Biochemist: The target is a DUF4279 domain-containing protein from Planococcaceae.

Target sequence: MSSCTNIYCSLNFVSNEVVDLKEFRKDFQLYERLTWVKGDLQFPEYETSTRLESRITIRSEISENNDGESIINAFFEDLLQKKERLLQLKEIYSGEIFFEIIINLESDDSPIVRLQSPHLAFLTELDATLDSYVYDYKERA

Starting nanobody, numbered sequentially: QVQLQESGGGLVQAGGSLRLSCAASGNLPSYITMGWYRQAPGKEREFVAAINYGGSTNYADSVKGRFTISRDNAKNTVYLQMNSLKPEDTAVYYCASYDFDYWGQGTQVTVSS

Predicted complex (target, then binder):
């Protein structure tokens, strides 16, 4: 089997302002592929359009063998330790937070996503949107 | 597994209007910036318009005041309203997702004089 069903999370901080990425890199490991500042070129060599907003992506580890609960819990616990910093940055940059849970189905697994009460409270304090996306790759195997 | 499907192209006389739609199959995050590009025969693909989550827009100078991009996040659909069409607007129009570099197959718009 070349791949298994996997689960990961991301916290996506979105702002209509130019942000200083160094302020985020101080406390967070950014997923740089999906991180940019308002005004950056979308495709540096091929496009004249610019990013209309700043986006900072923080991503969890990717689960293996349907251990998504462990990955989700670890990610929330790490972010909880940095809650006050996230709230500060949200205020400074008028940020909106979109929390994502991504499920890439590669087999006949039936993964479970479970959020505990403290994690839901954390998202509420951030005024975050929670989205779950399921991408079905089973038919391609 | 996100696919973008454009529709609404066709033949129209100069001065006329068309409305293009771009529907995403699969789920795109609501915060993704979406855009329209076009490619005329013998020319490189060029930017037309983009719209972000908050409704902020950007337009190429050649279409400002004539084209309007909008989105319906509940339907995962982006629209391009094209008014006061000119022969130089003739092109294949492509919908694109800025974050994931997904492109539609394109829809032909032909503006006759």
């Amino acid at each position: 089997m070349s791949s298994c069903t996997n689960i990961y999370c991301s916290l996506n901080f979105v702002s209509n302002e130019v942000v200083d990425l160094k302020e985020f890199r101080k406390d967070f490991q950014l997923y740089e592929r999906l991180t940019w500042v308002k005004g950056d070129l979308q495709f540096p060599e091929y496009e004249t359009s610019t990013r209309l907003e700043s986006r900072i992506t923080i991503r969890s580890e990717i689960s293996e063998n349907n251990d998504g609960e462990s990955i989700i819990n670890a990610f929330f616990e790490d972010l909880l330790q940095k809650k006050e910093r996230l709230l500060q940055l949200k205020e400074i940059y008028s940020g909106e937070i979109f929390f994502e849970i991504i499920i890439n189905l590669e087999s006949d697994d039936s993964p479970i996503v479970r959020l505990q009460s403290p994690h839901l409270a954390f998202l509420t304090e951030l005024d975050a949107t929670l989205d779950s996306y399921v991408y079905d790759y089973k038919e391609r195997a | 597994q996100v696919q973008l499907q454009e529709s609404g192209g066709g033949l129209v006389q100069a001065g006329g209007s068309l409305r293009l739609s771009c529907a995403a199959s699969g789920n795109l995050p609501s915060y993704i910036t979406m855009g329209w590009y076009r490619q005329a025969p013998g020319k490189e693909r060029e930017f037309v318009a983009a719209i972000n989550y908050g409704g902020s827009t950007n337009y190429a100078d050649s279409v400002k005041g004539r084209f309007t991009i909008s989105r319906d996040n509940a339907k995962n659909t982006v629209y391009l309203q094209m008014n006061s069409l000119k022969p130089e607007d003739t092109a294949v129009y492509y919908c694109a997702s800025y974050d994931f570099d997904y492109w539609g197959q394109g829809t032909q718009v032909t503006v006759s004089s």

All structures and outcomes here are computed predictions rather than measurements.

What does F100Y do in the binder's CDR3?

Structural biologist: F100 rests against target L34. The substitution is predicted to be neutral, so the starting design stays. Y100 leaves L34 and only grazes target E100, while binder Q1 picks up target Y135.

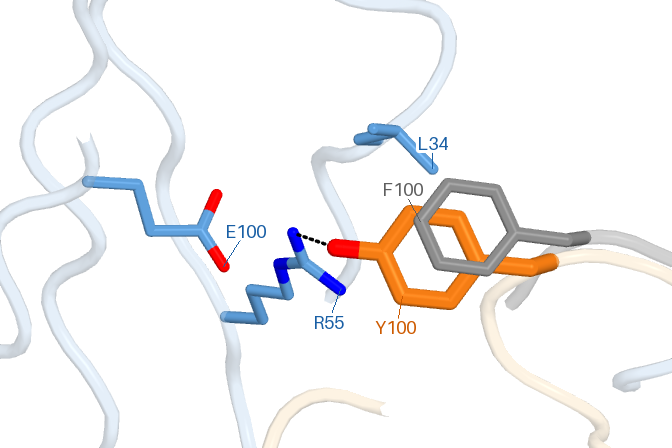
F100Y near target L34, R55 and E100, with the old side chain gray, the new one orange and target residues blue. Here and below, any dashes link polar atoms that lie close in one sampled model; a bond that most other predictions lack is treated as absent in the text.

Biochemist: What about L28F+P29F in CDR1, together with I51V in CDR2?

Structural biologist: P29 lies against target Y133, which L28 only brushes, and I51 grazes target L52. This trial is predicted to be deleterious. No reliable binding pose emerges, so the cause cannot be assigned.

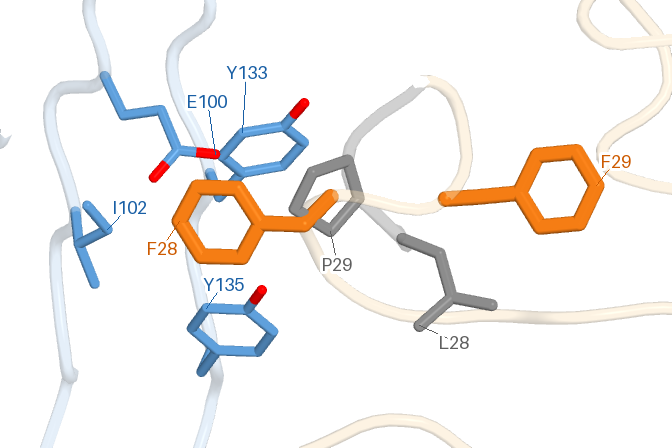
L28F+P29F, overlaid on the earlier pose, near target E100, Y133 and Y135.

Biochemist: And L28I+S56R+Y98L, one in each CDR?

Structural biologist: L28 skims target Y133, and S56 skims target N16 and L52. Y98 packs against target Q42 and hydrogen-bonds to it through the backbone. The combination is predicted to be deleterious, with a placement too uncertain to reveal new contacts.

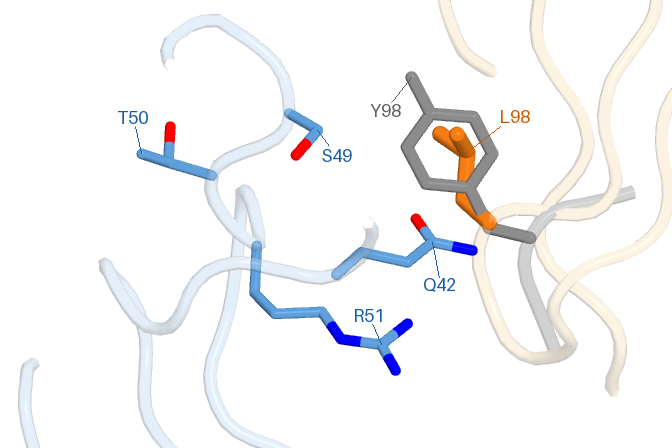
Y98L beside target Q42, S49, T50 and R51.

Biochemist: How does N27P+F100L fare?

Structural biologist: N27, in CDR1, contacts target Y133 and makes a backbone hydrogen bond to target Y135; F100 meets target L34. The pair is predicted to be neutral and is not kept. P27 retains Y133 but loses the hydrogen bond, and L100 finds no stable partner. Binder Y98 gains packing on target F43 but loses its bond to target Q42, and binder D99 loses its salt bridge to target R55. Those lost contacts seem dispensable in this setting.

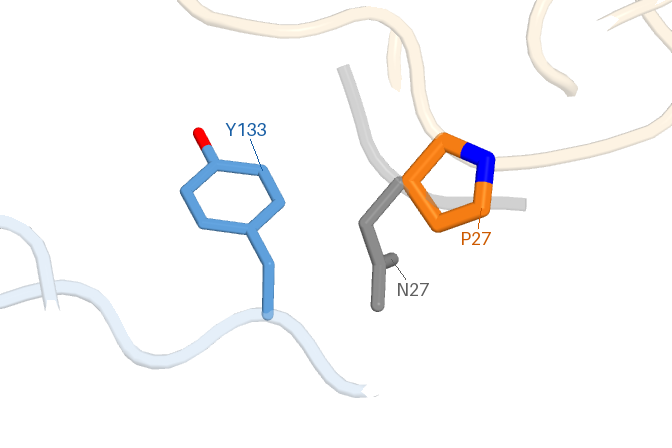
N27P beside target Y133.

Biochemist: What happens with N52D+Y98W+D99G?

Structural biologist: N52, in CDR2, hydrogen-bonds to target N16 and E53 and touches target L52. Y98 holds target Q42, while D99 rests on target W36 and forms salt bridges with target R51 and R55. The set is predicted to be deleterious, and no dependable pose remains. Putting an acid near E53 and removing one from the arginines are both plausible causes.

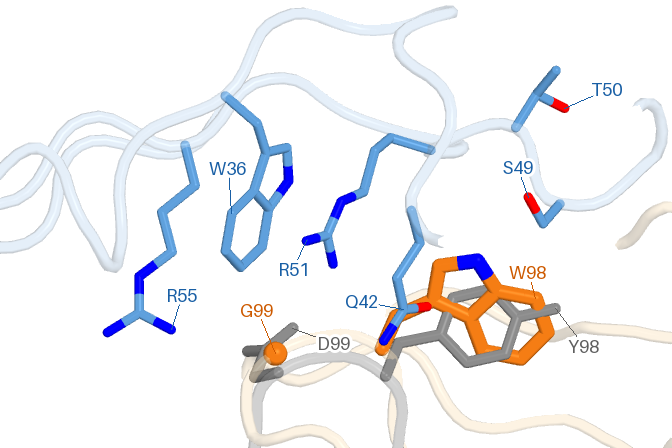
Y98W+D99G near target W36, Q42, R51 and R55.

Biochemist: What of L28Q+P29V?

Structural biologist: Both old residues meet target Y133, L28 only lightly. Replacing them is predicted to be deleterious. The model cannot place this binder with confidence, and either substitution could be responsible.

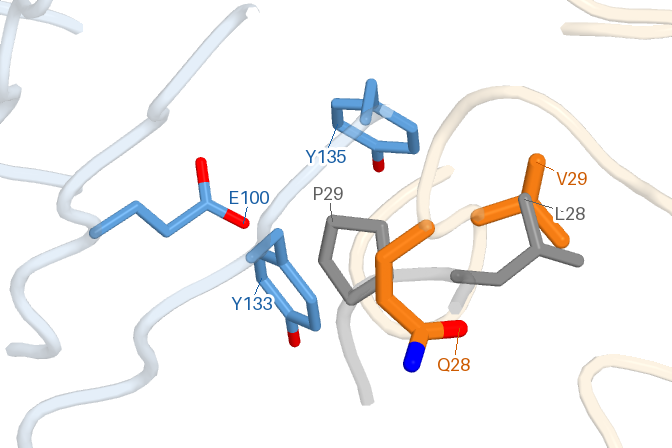
L28Q+P29V near target E100, Y133 and Y135.

Biochemist: And P29T alone?

Structural biologist: It replaces the ring lying against target Y133 and is predicted to be deleterious, again without a trustworthy pose. Here the effect belongs to one position. Proline restricts the backbone and stacks well against aromatic rings, so it may both shape CDR1 and suit Y133.

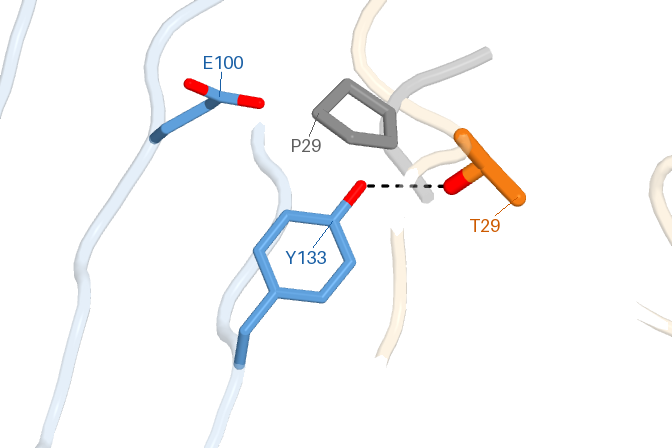
P29T near target E100 and Y133.

Biochemist: What does N52K do?

Structural biologist: N52 has those hydrogen bonds to target N16 and E53, beside target L52. Lysine is predicted to be deleterious, leaving the pose unresolved. Although its charge complements E53, a long side chain probably cannot reproduce the close bonding of a compact amide.

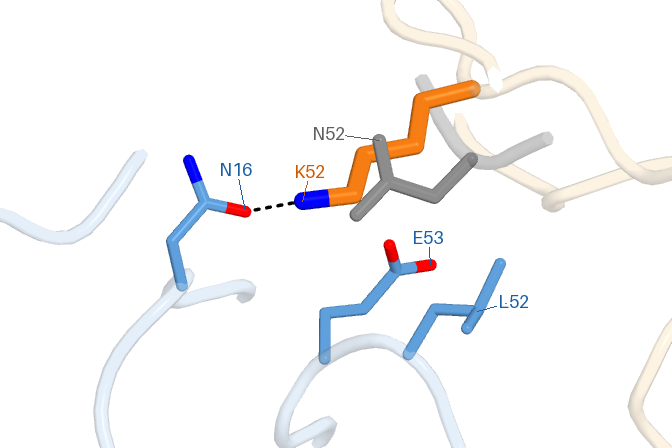
N52K near target N16, L52 and E53.

Biochemist: What about Y53R in CDR2 with Y98L+D101L in CDR3?

Structural biologist: Y53 leans on target F98, Y98 on target Q42, and D101 on target F43. This trial is predicted to be strongly beneficial and becomes the best design so far. R53 keeps F98 and adds a salt bridge to target E96. L98 keeps the Q42 contacts and adds a backbone hydrogen bond to target R51. L101 meets F43, and binder N27 gains packing on target Y135. Pairing charges and giving an aromatic ring a nonpolar neighbor could both help, but no substitution is isolated. Y98L also appeared in a deleterious combination, so context matters.

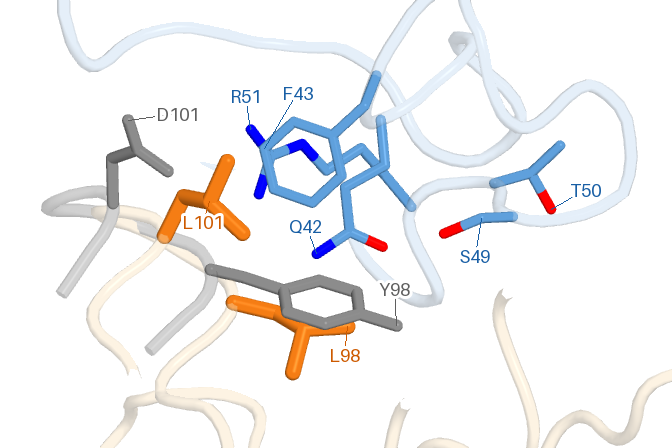
Y98L+D101L near target Q42, F43 and R51.

Biochemist: How does F100Y behave on this background?

Structural biologist: F100 still sits against target L34. This time the substitution is predicted to be beneficial, and it is carried forward. Y100 stays on L34, framework Y37 gains packing and a hydrogen bond with target E47, and binder L98 loses its bond to target Q42. The altered CDR3 may now let tyrosine keep the contact it gave up earlier.

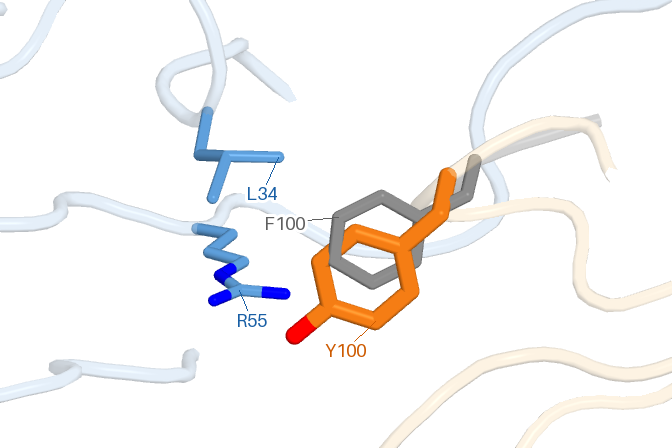
F100Y near target L34 and R55.

Biochemist: And I51G+G54R+S56D, all in CDR2?

Structural biologist: I51 and S56 just brush target L52, and G54 has no lasting contact. Together they are predicted to be beneficial, updating the best design so far. G51 still only grazes L52, but D56 packs against it and R54 reaches target N16. The loop may engage this patch more fully, though the credit cannot be divided.

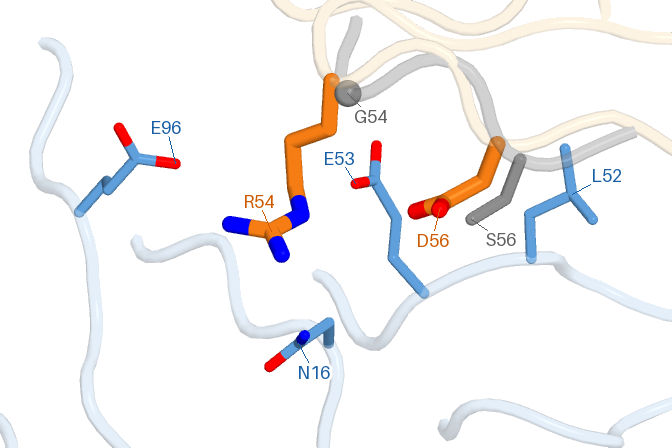
G54R+S56D near target N16, L52, E53 and E96.

Biochemist: What follows from L28F+P29M+N52A?

Structural biologist: L28 grazes target Y133 and P29 lies against it; N52 contacts target L52 and hydrogen-bonds to target E53. The trial is predicted to be strongly deleterious. F28 only skims target Y135, M29 has no steady partner, and A52 keeps just L52. Binder Y31 loses its hydrogen bonds to target N12 and R55. New links from binder R54 to the target V14 backbone and binder D99 to target R51 apparently cannot compensate for loosening both loops.

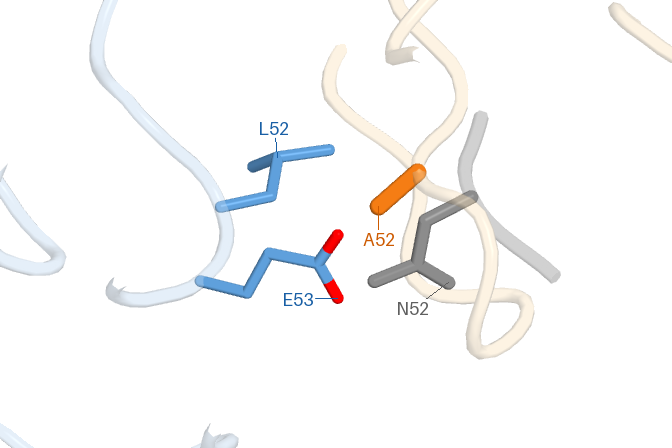
N52A beside target L52 and E53.

Biochemist: What about P29E+I32T+T33A, within CDR1?

Structural biologist: P29 meets target Y133, I32 lightly touches target R55, and T33 brushes target L52 and E53. These substitutions are predicted to be strongly deleterious. E29 lands against target E100, T32 still grazes R55, and A33 loses contact. Binder Y31 again loses its bonds to target N12 and R55. Repulsion between the glutamates may add to the cost of losing proline.

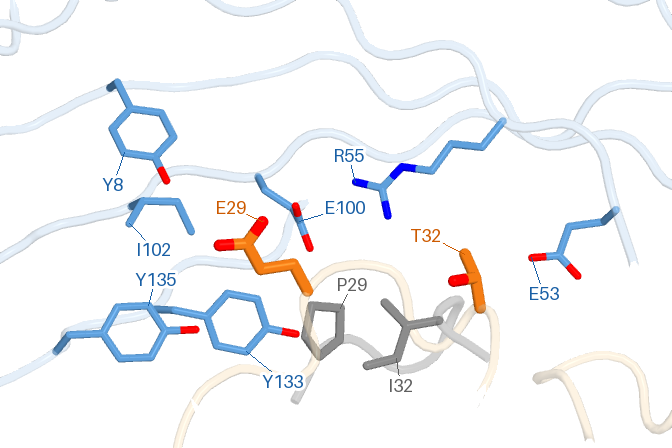
P29E+I32T near target R55, E100 and Y133.

Biochemist: And L28F+D99N+Y100T?

Structural biologist: L28 skims target Y133. D99 rests on target W36 and pairs with target R55, while Y100 contacts target L34 and, in this model, also hydrogen-bonds to R55. The combination is predicted to be deleterious. F28 remains marginal, N99 keeps only a hydrogen bond to R55, and T100 merely brushes target L34 and F43. At target E53, binder T33 gains a hydrogen bond while binder N52 loses packing. Giving up both charge and bulk around R55 is a likely cost.

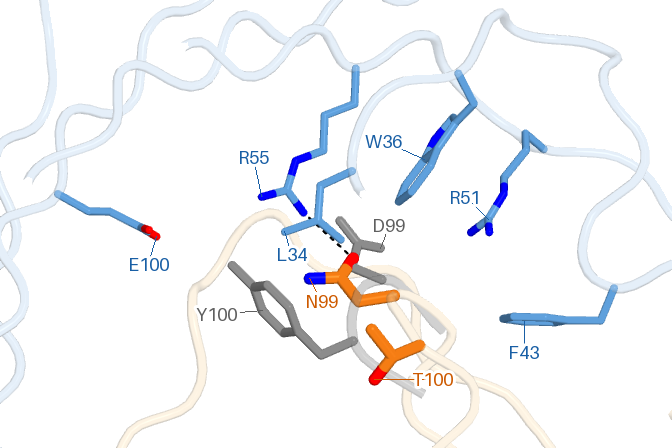
D99N+Y100T near target L34, W36, F43 and R55.

Biochemist: What does Y31I+I32T do in CDR1?

Structural biologist: Y31 hydrogen-bonds to target N12, R55 and E100 and packs against these as well as target V14 and F98. I32 grazes R55. The pair is predicted to be beneficial and becomes the best design so far. I31 keeps packing on N12, R55 and F98 without the hydrogen bonds, while T32 makes no steady contact. New hydrogen bonds join binder N27 to the target V134 backbone, the binder S30 backbone to target Y133, and the binder L98 backbone to target Q42, though binder N58 leaves target L52. Smaller side chains may let CDR1 settle against the target strand, but neither substitution is tested alone.

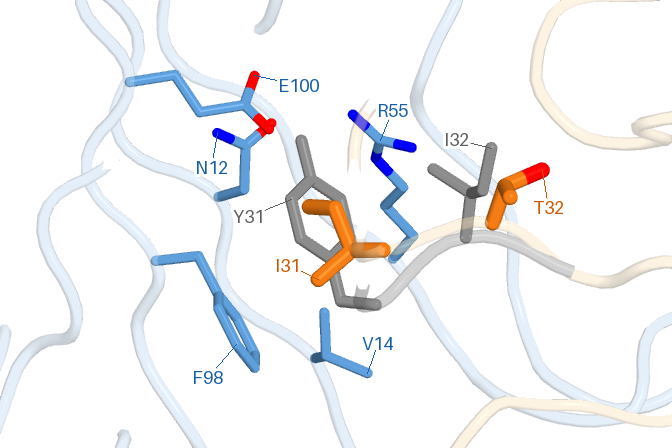
Y31I+I32T near target N12, V14, R55, F98 and E100.

Biochemist: How about D56N+L98T?

Structural biologist: D56 now only skims target N16 and L52, and L98 makes backbone hydrogen bonds to target Q42 and R51. This pair is predicted to be strongly deleterious. N56 touches the same residues as lightly. T98 adds a hydrogen bond to R51 but only packs against Q42. Binder N27 loses packing on target Y135, while binder D99 escapes an unfavorable approach to target E53. These modest shifts do not explain so large an effect.

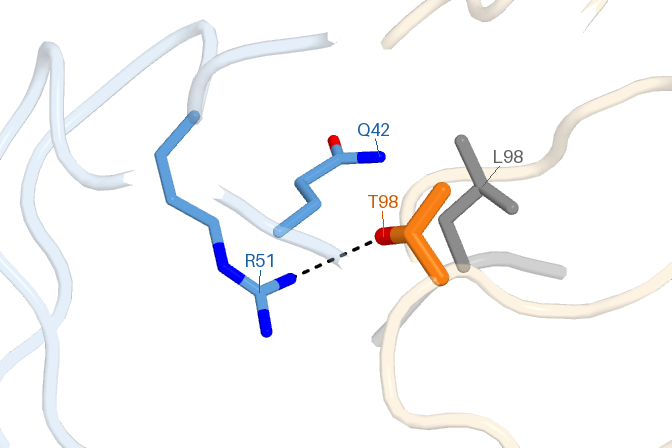
L98T beside target Q42 and R51.

Biochemist: And N52P+R54N+L98E?

Structural biologist: N52 contacts target L52 and hydrogen-bonds to target E53, with which R54 now forms a salt bridge. L98 bonds to target Q42 and R51. The trial is predicted to be strongly deleterious, and no credible pose is found. Removing both partners of E53 may matter, as may proline's constraint on CDR2 or the new charge in CDR3.

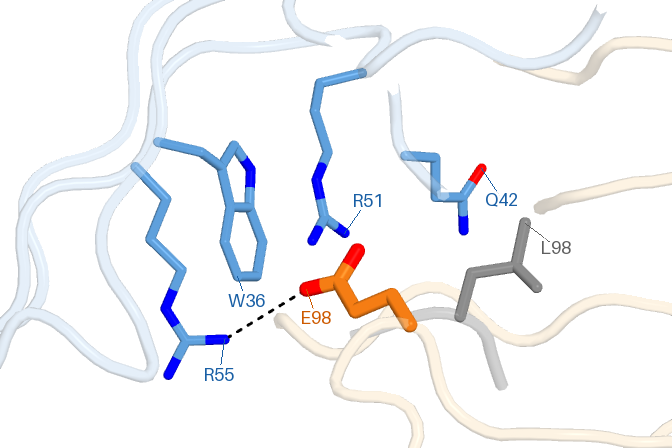
L98E near target W36, Q42, R51 and R55.

Biochemist: Which design is best overall?

Structural biologist: The one carrying Y31I+I32T+I51G+Y53R+G54R+S56D+Y98L+F100Y+D101L. It is predicted to be far better than the start, with a confidently modelled interface.

Final sequence: QVQLQESGGGLVQAGGSLRLSCAASGNLPSITTMGWYRQAPGKEREFVAAGNRRGDTNYADSVKGRFTISRDNAKNTVYLQMNSLKPEDTAVYYCASLDYLYWGQGTQVTVSS

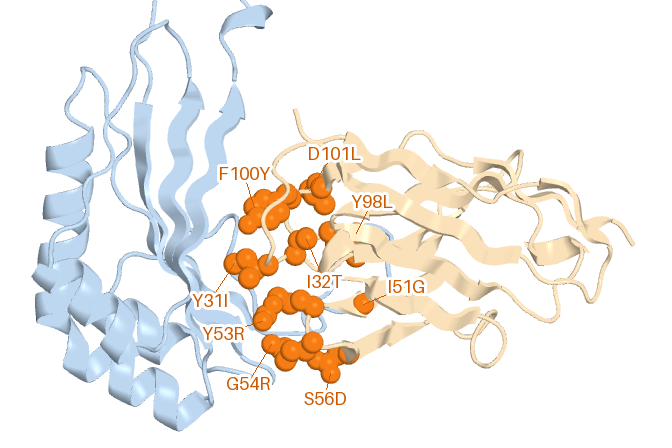
The final complex, with the target pale blue, the binder pale orange and side chains that differ from the start as orange spheres.

Biochemist: What does this target want from a binder?

Structural biologist: In CDR1, the predictions favor P29 against target Y133, with N27 and S30 hydrogen-bonding along the target stretch from D131 to Y135. Nonpolar I31 suits the surface formed by target N12, R55 and F98, at least alongside T32.

In CDR2, they favor a compact amide at N52 beside target L52 and E53, and positive charges from R53 and R54 facing target E96 and E53.

In CDR3, they favor L98 with its backbone bonded to target Q42 and R51, acidic D99 by target W36, R51 and R55, aromatic Y100 on target L34, and nonpolar L101 on target F43, which framework Y37 and W103 also contact.

They argue against replacing P29 or N52 and, less directly, against removing the charge at binder position 99, putting threonine or glutamate at binder position 98, or placing an acid beside target E100. Most of these preferences come from combined substitutions, so they may depend on the surrounding sequence.